# Designing a minibinder for a Streptomyces MmpS protein

The target is an MmpS family membrane protein from Streptomyces, or possibly one domain of it. The site spans strand residues and neighbouring loops that present arginines, histidines and hydrophobic side chains.

Target sequence: MSLQTRRRSRGTLYLALGGLAVACLGFGGGLWAKDHTVWFKRLRGGNAWFLTYQGGAVGGQGQATAVRYRFNPDSFQPVHHIARLGRTPLPWSAHALVNTGEVARVEVAPDAHTVATCRILLDDVRVVAEGRSPAPGRPAVCQVTTSSTPEKWPR

Starting binder, 67 residues: GVAKVYYPDDVYALPPTGDYAIYKFVRRGDDFYYDKTVFVDSEEEAEAYIDKYETEDTLFEYYPVNQ

Predicted complex (target, then binder):
Amino acid sequence: MSLQTRRRSRGTLYLALGGLAVACLGFGGGLWAKDHTVWFKRLRGGNAWFLTYQGGAVGGQGQATAVRYRFNPDSFQPVHHIARLGRTPLPWSAHALVNTGEVARVEVAPDAHTVATCRILLDDVRVVAEGRSPAPGRPAVCQVTTSSTPEKWPR
Amino acid sequence: GVAKVYYPDDVYALPPTGDYAIYKFVRRGDDFYYDKTVFVDSEEEAEAYIDKYETEDTLFEYYPVNQ
């Protein structure tokens, strides 16, 4: 299932970065997409996918002036939201649900001297998109269109 | 832990007065609670609104109303 077994809360999500108490202020704070207890209305071969968005900086640490990521707060509605975070230390990550057939996208806009990176992971294990700023200060953008056949998602 | 975000019971109940809805949430303790919805007419206006009003105690989301 795309979430933990708890009830769905829109924008609520937890990050399993347990042992590392790194304060990710851009943490999608409301990530709580663990318990969509009922994925009983399956469209397009499944309701939603559990994804992890990651942002980083070449050199290990940096700052983003904004982070934007796309997610679906309700797997039974075809409505996506964009979470928009302000100044965010890098590295950064957040979990998100994205409905089958929808676009998963993250944009990491770094400080002027930072080359940003991004990744999208499926189930915290499989990299399905990677990206890098074309130059310092330019955003890193990662995107994938989900489908019922994750082995075919572009990387 | 993980901060929770509490939406209103019917997220889409308000009649839209613009092409984009901005949801504002305000921190109470460790979690974020819905405060209000603001309608604007473009993504650029939504980003400008968020740039103007964001604080360490707010969280914003936005979406196009007619998707």

All structures and binding effects here come from computation, and none is an experimental result. Each step is compared with the working design, the best binder up to that point. Substitutions are always in the binder.

## The N-terminus and the helix

Q: In step 1, what does V2D/V5A do? Binder V2, in a loop, rests against target Y14, and V5, in strand 1, against target G11.

A: Predicted affinity is about the same, and the starting binder remains the working design. Neither new residue keeps a steady contact, while the binder shifts and its E61 gains contact with target A83. The two valine contacts appear dispensable.

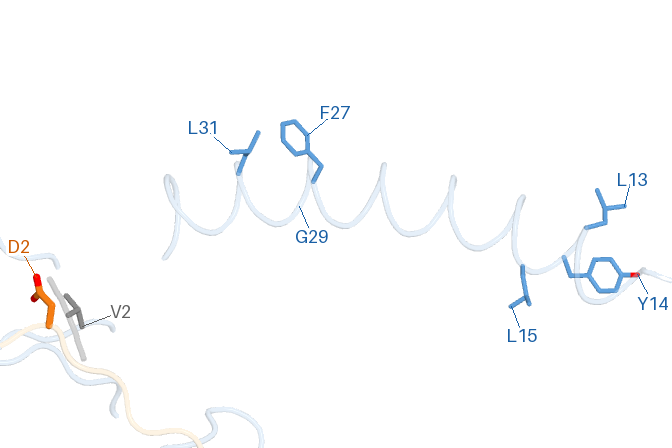
V2D near target L13, Y14 and L15, with the old side chain gray, the new one orange and target residues blue. Here and below, any dashes link polar atoms that lie close in one sampled model; the text counts only contacts that most of the models share.

Q: Step 2 shortens two helix residues with E43D/E47D. Binder E43 grazes target I82, while E47 lies against target R68 and R84 and forms salt bridges with both. Is the charge enough?

A: The variant is predicted to bind worse and is set aside. In a shifted pose, D43 has no steady contact, and D47 keeps the salt bridges but loses the packing. Glutamate's extra methylene may help it lie along the arginines, though either substitution could be responsible.

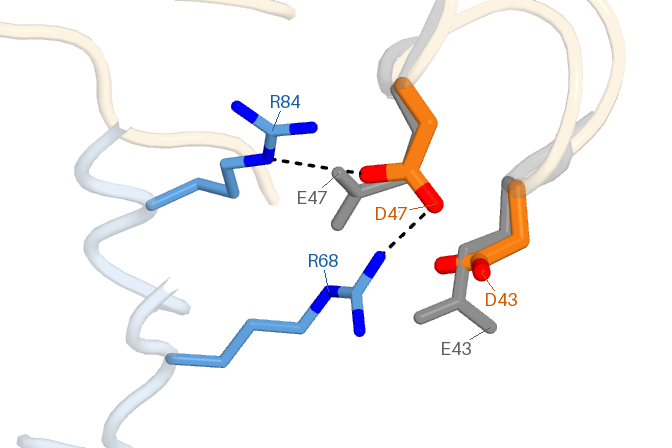
E43D/E47D with target R68 and R84, the old binder laid onto the new pose.

## Around target H80, H81 and R84

Q: Step 3 makes Y7E/Q67W. Binder Y7, in a loop, brushes target F71, P73 and H81. The terminal Q67 touches target V79 and H80, hydrogen bonding to H80 and its backbone. What follows?

A: Predicted affinity falls sharply, and the pair is dropped. The binder cannot be placed reliably, so its new contacts are unknown. A charge beside nonpolar residues or a bulky ring at the terminus could each be unfavorable.

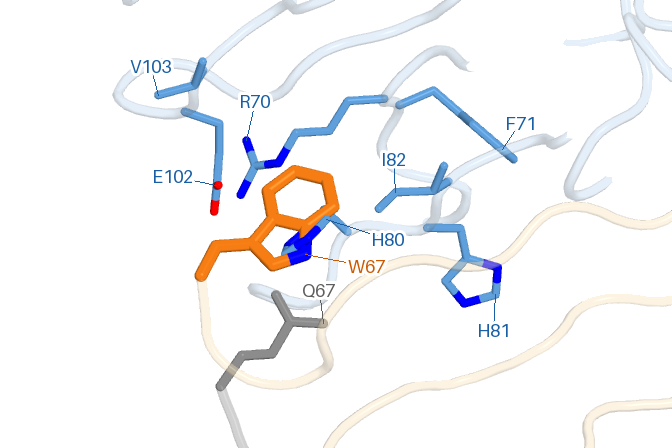
Q67W, overlaid on the earlier pose, near target F71, H80, H81 and I82.

Q: Binder D51, on the helix, forms a salt bridge with target R84. How does D51W fare in step 4?

A: It is predicted to weaken binding greatly and is not kept. No dependable pose emerges. Tryptophan can stack on arginine, but here that apparently cannot replace a small carboxylate.

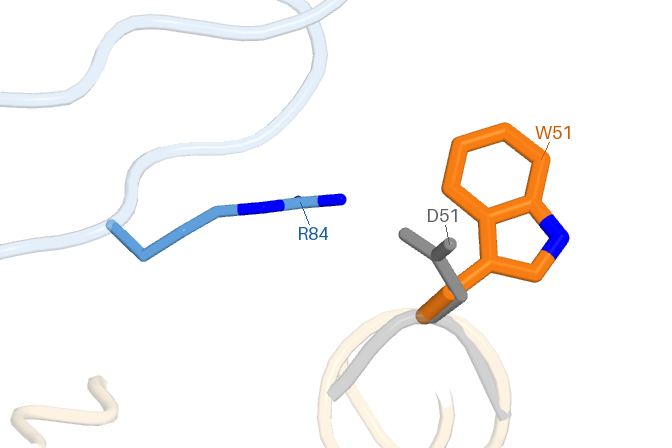
D51W, overlaid on the earlier pose, beside target R84.

Q: What about K4I/E54R in step 5? Binder K4, in strand 1, lightly touches target W32, and E54, in a loop after the helix, forms a salt bridge with target R84.

A: This variant is predicted to bind far worse, with no clear placement, and is discarded. An arginine facing R84 would plausibly be repelled, but K4I may also contribute.

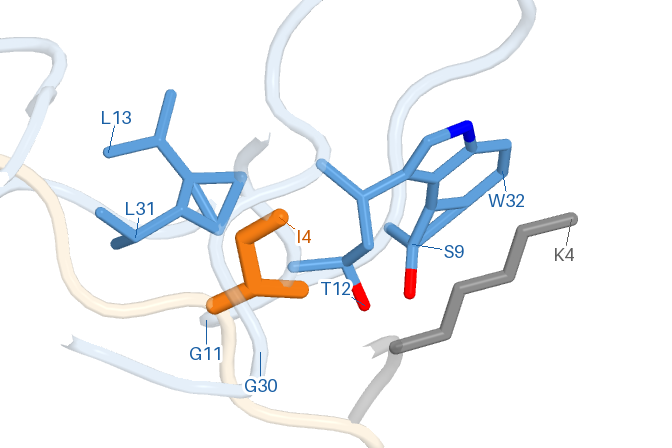
K4I, overlaid on the earlier pose, near target G11, L13 and W32.

Q: Step 6 tries E54G/E61K. Binder E54 pairs with target R84, while E61, in strand 4, rests on target F71 and hydrogen bonds to target H81. What is the effect?

A: Predicted affinity drops steeply, so the working design stands. The pose is unresolved. Glycine cannot form a salt bridge and lysine cannot accept a hydrogen bond, so both losses may count.

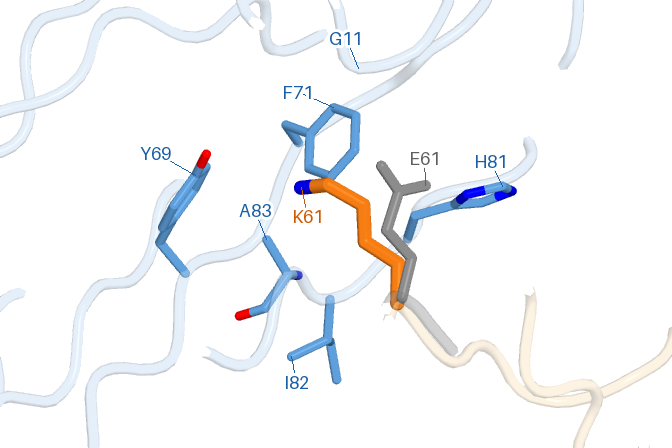
E61K, overlaid on the earlier pose, near target F71, H81 and A83.

Q: In step 7, can the smaller hydrophobic residue of D51I stand in for the aspartate that pairs with target R84?

A: It is predicted to weaken binding severely and is rejected. Again there is no trustworthy pose. Two differently shaped, uncharged replacements now give the same result, suggesting that the salt bridge matters.

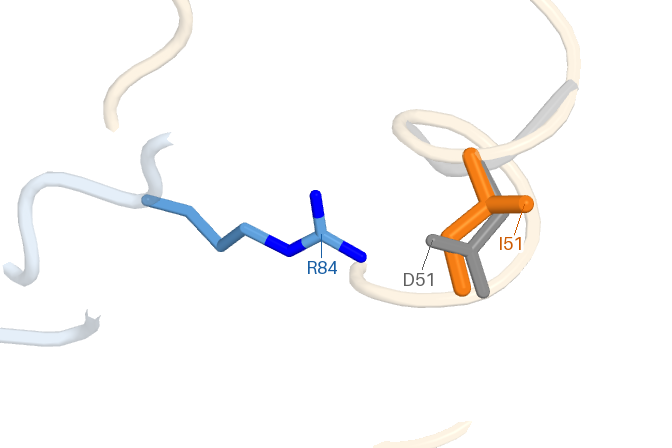
D51I, overlaid on the earlier pose, beside target R84.

Q: Step 8 makes Y7Q/Y62Q. Binder Y7 skims target F71, P73 and H81. Y62, in strand 4, shares a backbone hydrogen bond with target I82 and lies against I82 and R84. What happens without these rings?

A: The binder is predicted to bind much worse, and neither substitution is kept. Its position is uncertain. Glutamine could retain the backbone bond but would cover I82 and R84 less well, although Y7Q may share the cost.

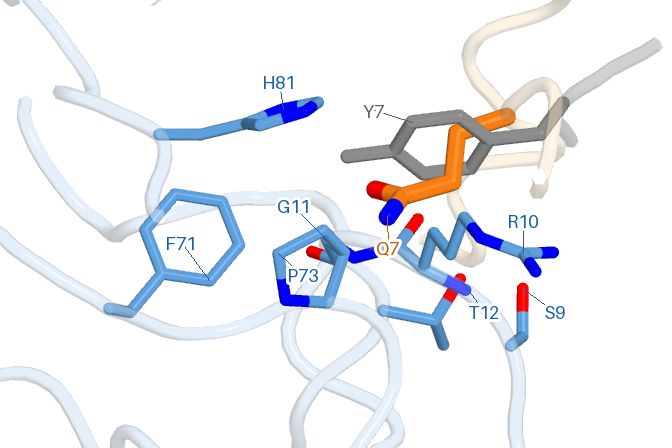
Y7Q, overlaid on the earlier pose, near target F71, P73 and H81.

Q: Step 9 adds larger rings with Y7W/E61W. Binder Y7 lightly meets target F71, P73 and H81, and E61 touches F71 and hydrogen bonds to H81. How do tryptophans compare?

A: Predicted affinity falls a long way, and the pair is left behind. With no reliable complex to inspect, crowding between these residues near F71 is only a guess, as is the loss of E61's hydrogen bond.

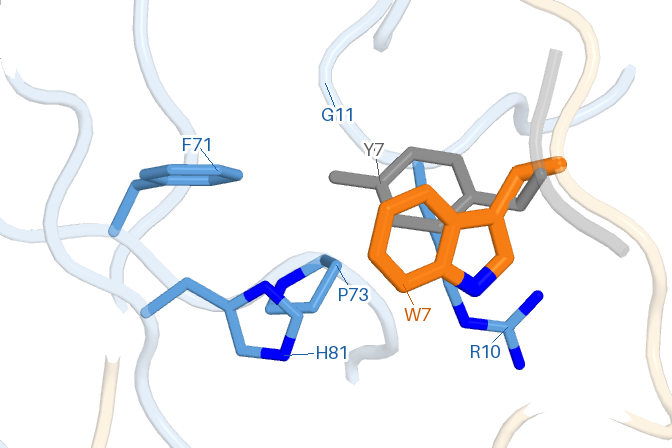
Y7W, overlaid on the earlier pose, near target F71, P73 and H81.

Q: What does Y12V/D51E do in step 10? Binder Y12, in a loop, leans on target V79 and hydrogen bonds to target H81, while D51 pairs with target R84.

A: The pair is predicted to weaken binding greatly and is dropped. No convincing pose is found. D51E keeps the charge, so either the side chain's length matters there, or losing Y12's ring and hydroxyl is costly, or both.

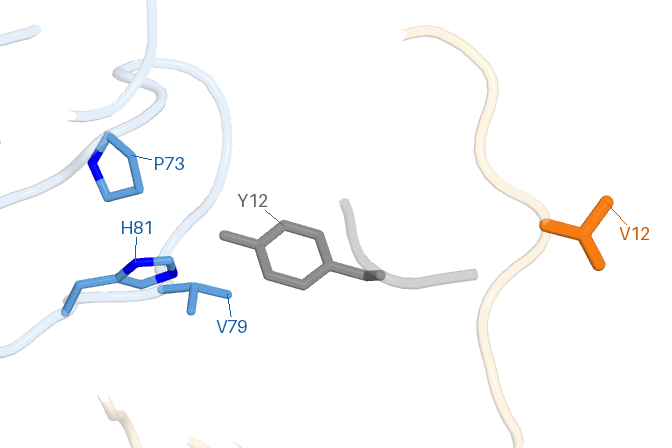
Y12V, overlaid on the earlier pose, near target P73, V79 and H81.

## Strand 4 and the binder's loops

Q: Step 11 makes Q67V alone. Binder Q67 contacts target V79 and hydrogen bonds to target H80 and its backbone. How much does that contribute?

A: Predicted affinity hardly moves, and the working design is unchanged. The pose shifts, and V67 only brushes V79. The bonds to H80 seem optional, so their loss alone probably does not explain step 3.

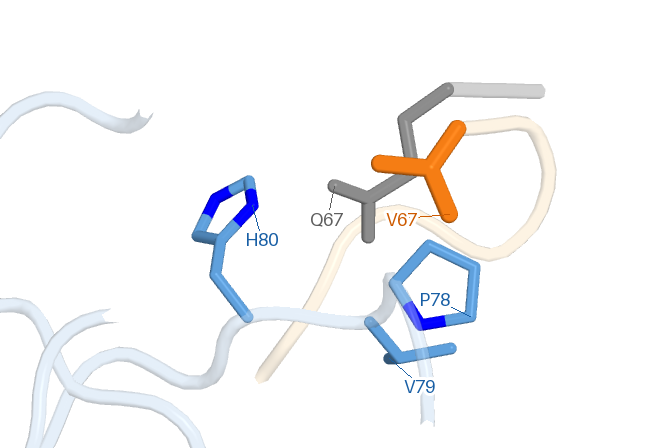
Q67V near target P78, V79 and H80.

Q: Binder L59, in strand 4, just reaches target L85. What comes of L59N in step 12?

A: The variant is predicted to bind about as well and is not adopted. In a shifted pose, N59 settles against L85 and binder E61 against target H81. Binder Y23 loses contact with H81, and Y63 with target V79, so gains and losses may cancel.

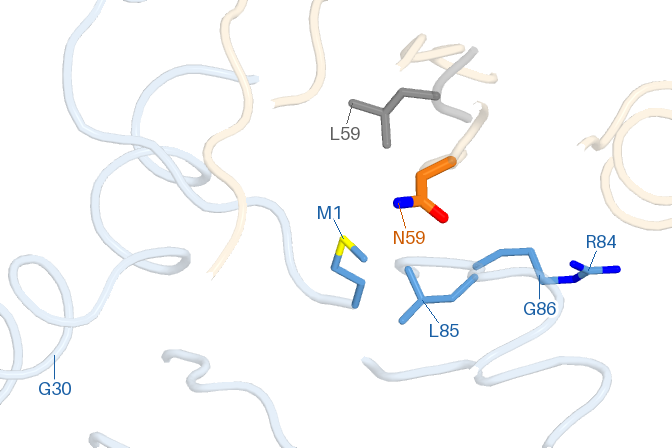
L59N near target R84, L85 and G86.

Q: Step 13 makes P15E in a binder loop, where the proline has no steady contact with the target. Does it matter?

A: Predicted affinity rises sharply, and this becomes the working design. The binder takes a different pose, yet E15 has no steady contact either, so its contacts do not explain the gain. Freeing the loop from proline, or adding negative charge toward an arginine-rich target, might help indirectly.

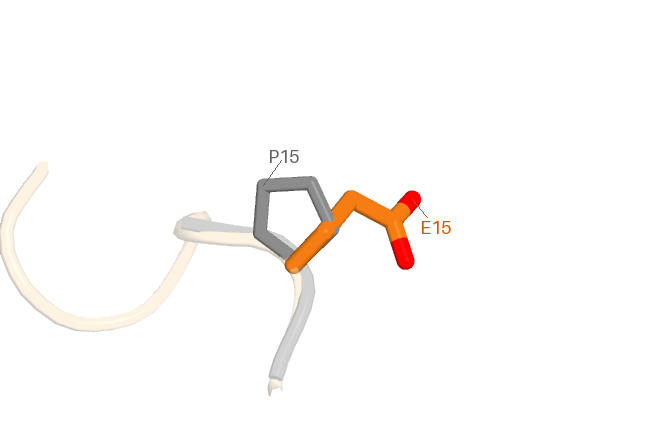
P15E, with the old binder laid onto the new pose and no target residue close enough to draw.

Q: Step 14 adds Y23I/P64K. In the current pose, binder Y23, in strand 2, has no steady contact, and P64, in strand 4, rests on target V79. What is the result?

A: The pair is predicted to strengthen binding and joins P15E in the working design. I23 grazes target H81, and K64 has no steady contact. As the pose shifts, binder Y7 meets target P73, and Y12 regains contact with V79 and its hydrogen bond to H81. Binder V2 leaves target A94 and H95, and binder F32 leaves target L85. Better seating of the two tyrosines may explain the gain, which cannot be assigned to either substitution alone.

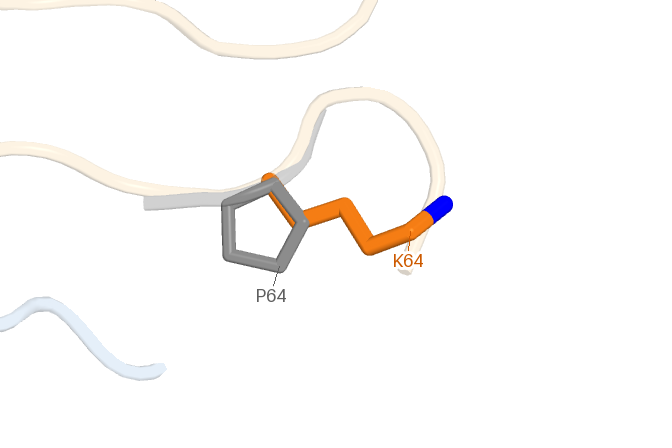
P64K, with the old binder laid onto the new pose and no target residue close enough to draw.

## The helix and strands 1 and 4

Q: Binder I50, on the helix, sits against target R84. What does I50Y do in step 15?

A: It is predicted to bind far worse, and isoleucine stays. Y50 still touches R84 and adds hydrogen bonds to the backbone of target L85 and G86. However, the pose shifts: binder E47 loses its packing with target R68, and E54 loses both its salt bridge to R84 and a hydrogen bond to the G86 backbone. The larger ring probably displaces more useful interactions than it supplies.

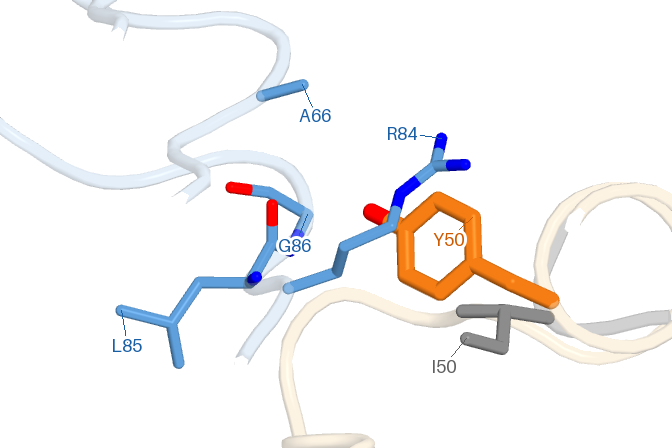
I50Y near target R84, L85 and G86.

Q: Step 16 tries E54K/E61Y. Binder E54 bonds to target R84 and the G86 backbone, while E61 touches target F71 and A83 and hydrogen bonds to H81. How does the design respond?

A: Predicted affinity falls steeply, and both glutamates stay. The binder has no well-defined placement. As in step 5, a positive charge beside R84 is a plausible cause, but E61Y cannot be separated from it.

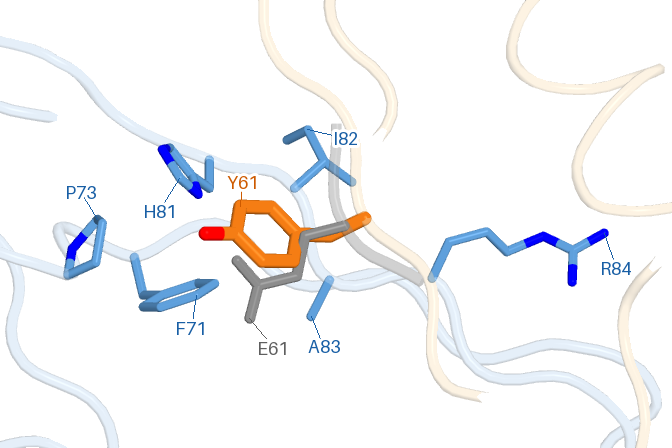
E61Y, overlaid on the earlier pose, near target F71, H81 and A83.

Q: Binder K4, in strand 1, now has no steady target contact. What does K4Y bring in step 17?

A: It is predicted to weaken binding greatly and is discarded. No reliable pose results, and the contacts offer no explanation. Lysine may support the binder's own structure, which is further reason not to attribute step 5 solely to E54R.

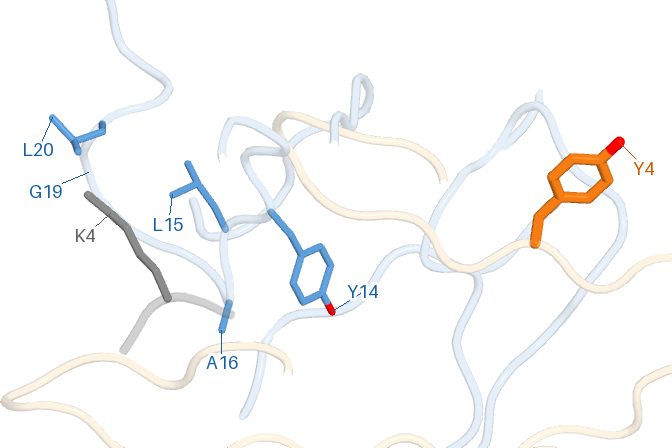
K4Y, overlaid on the earlier pose, near target Y14, L15 and A16.

Q: Step 18 makes E54D/Y63K. Binder E54 reaches target R84 and the G86 backbone, and Y63, in strand 4, covers target V79 and H81. What happens?

A: The variant is predicted to bind much worse, cannot be positioned with confidence and is not kept. Aspartate may be too short for E54's partners, and lysine lacks the flat surface of Y63. Either could account for the loss.

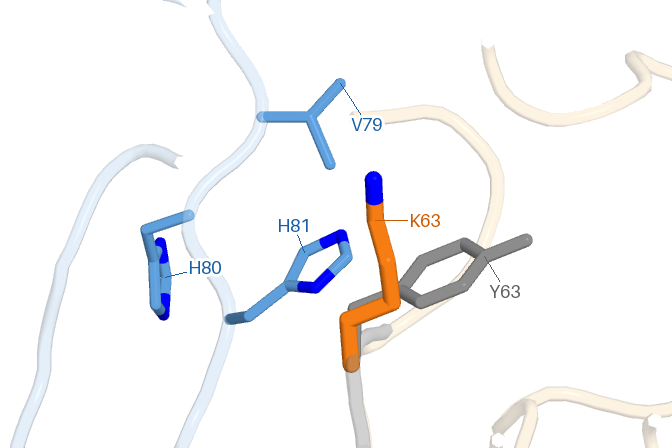
Y63K, overlaid on the earlier pose, near target V79, H80 and H81.

## What this target wants from a binder

The best design is that of step 14, carrying P15E/Y23I/P64K. It has a confidently modelled interface and is predicted to bind far better than the starting binder.

Final sequence: GVAKVYYPDDVYALEPTGDYAIIKFVRRGDDFYYDKTVFVDSEEEAEAYIDKYETEDTLFEYYKVNQ

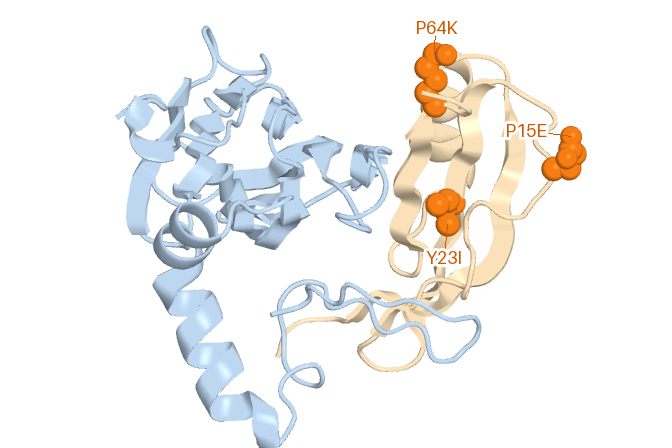
The final complex, with the target pale blue, the binder pale orange and side chains that differ from the start as orange spheres.

The predictions favor an acidic cluster around target R84, made of binder E47, D51 and E54, with E47 also reaching target R68. The evidence is clearest for D51, since the glutamates were changed only in pairs with other residues. Beside them, position 50 favors compact isoleucine over tyrosine.

Binder strand 4 pairs with the target, through backbone hydrogen bonds from F60 to target R84 and from Y62 to target I82. The favored design keeps tyrosines at 7, 12, 62 and 63 against target P73, V79, H81, I82 and R84, and E61 hydrogen bonded to H81. These preferences also rest on paired substitutions. Binder positions 2, 5, 59 and 67 tolerate some change.

The predictions argue against removing or reversing the charges near R84, shortening the interface glutamates, adding bulk at 50 or 61, and placing a hydrophobic residue at 4. They also favor looking beyond direct contacts, since the largest predicted gain comes from a loop residue with no steady hold on the target.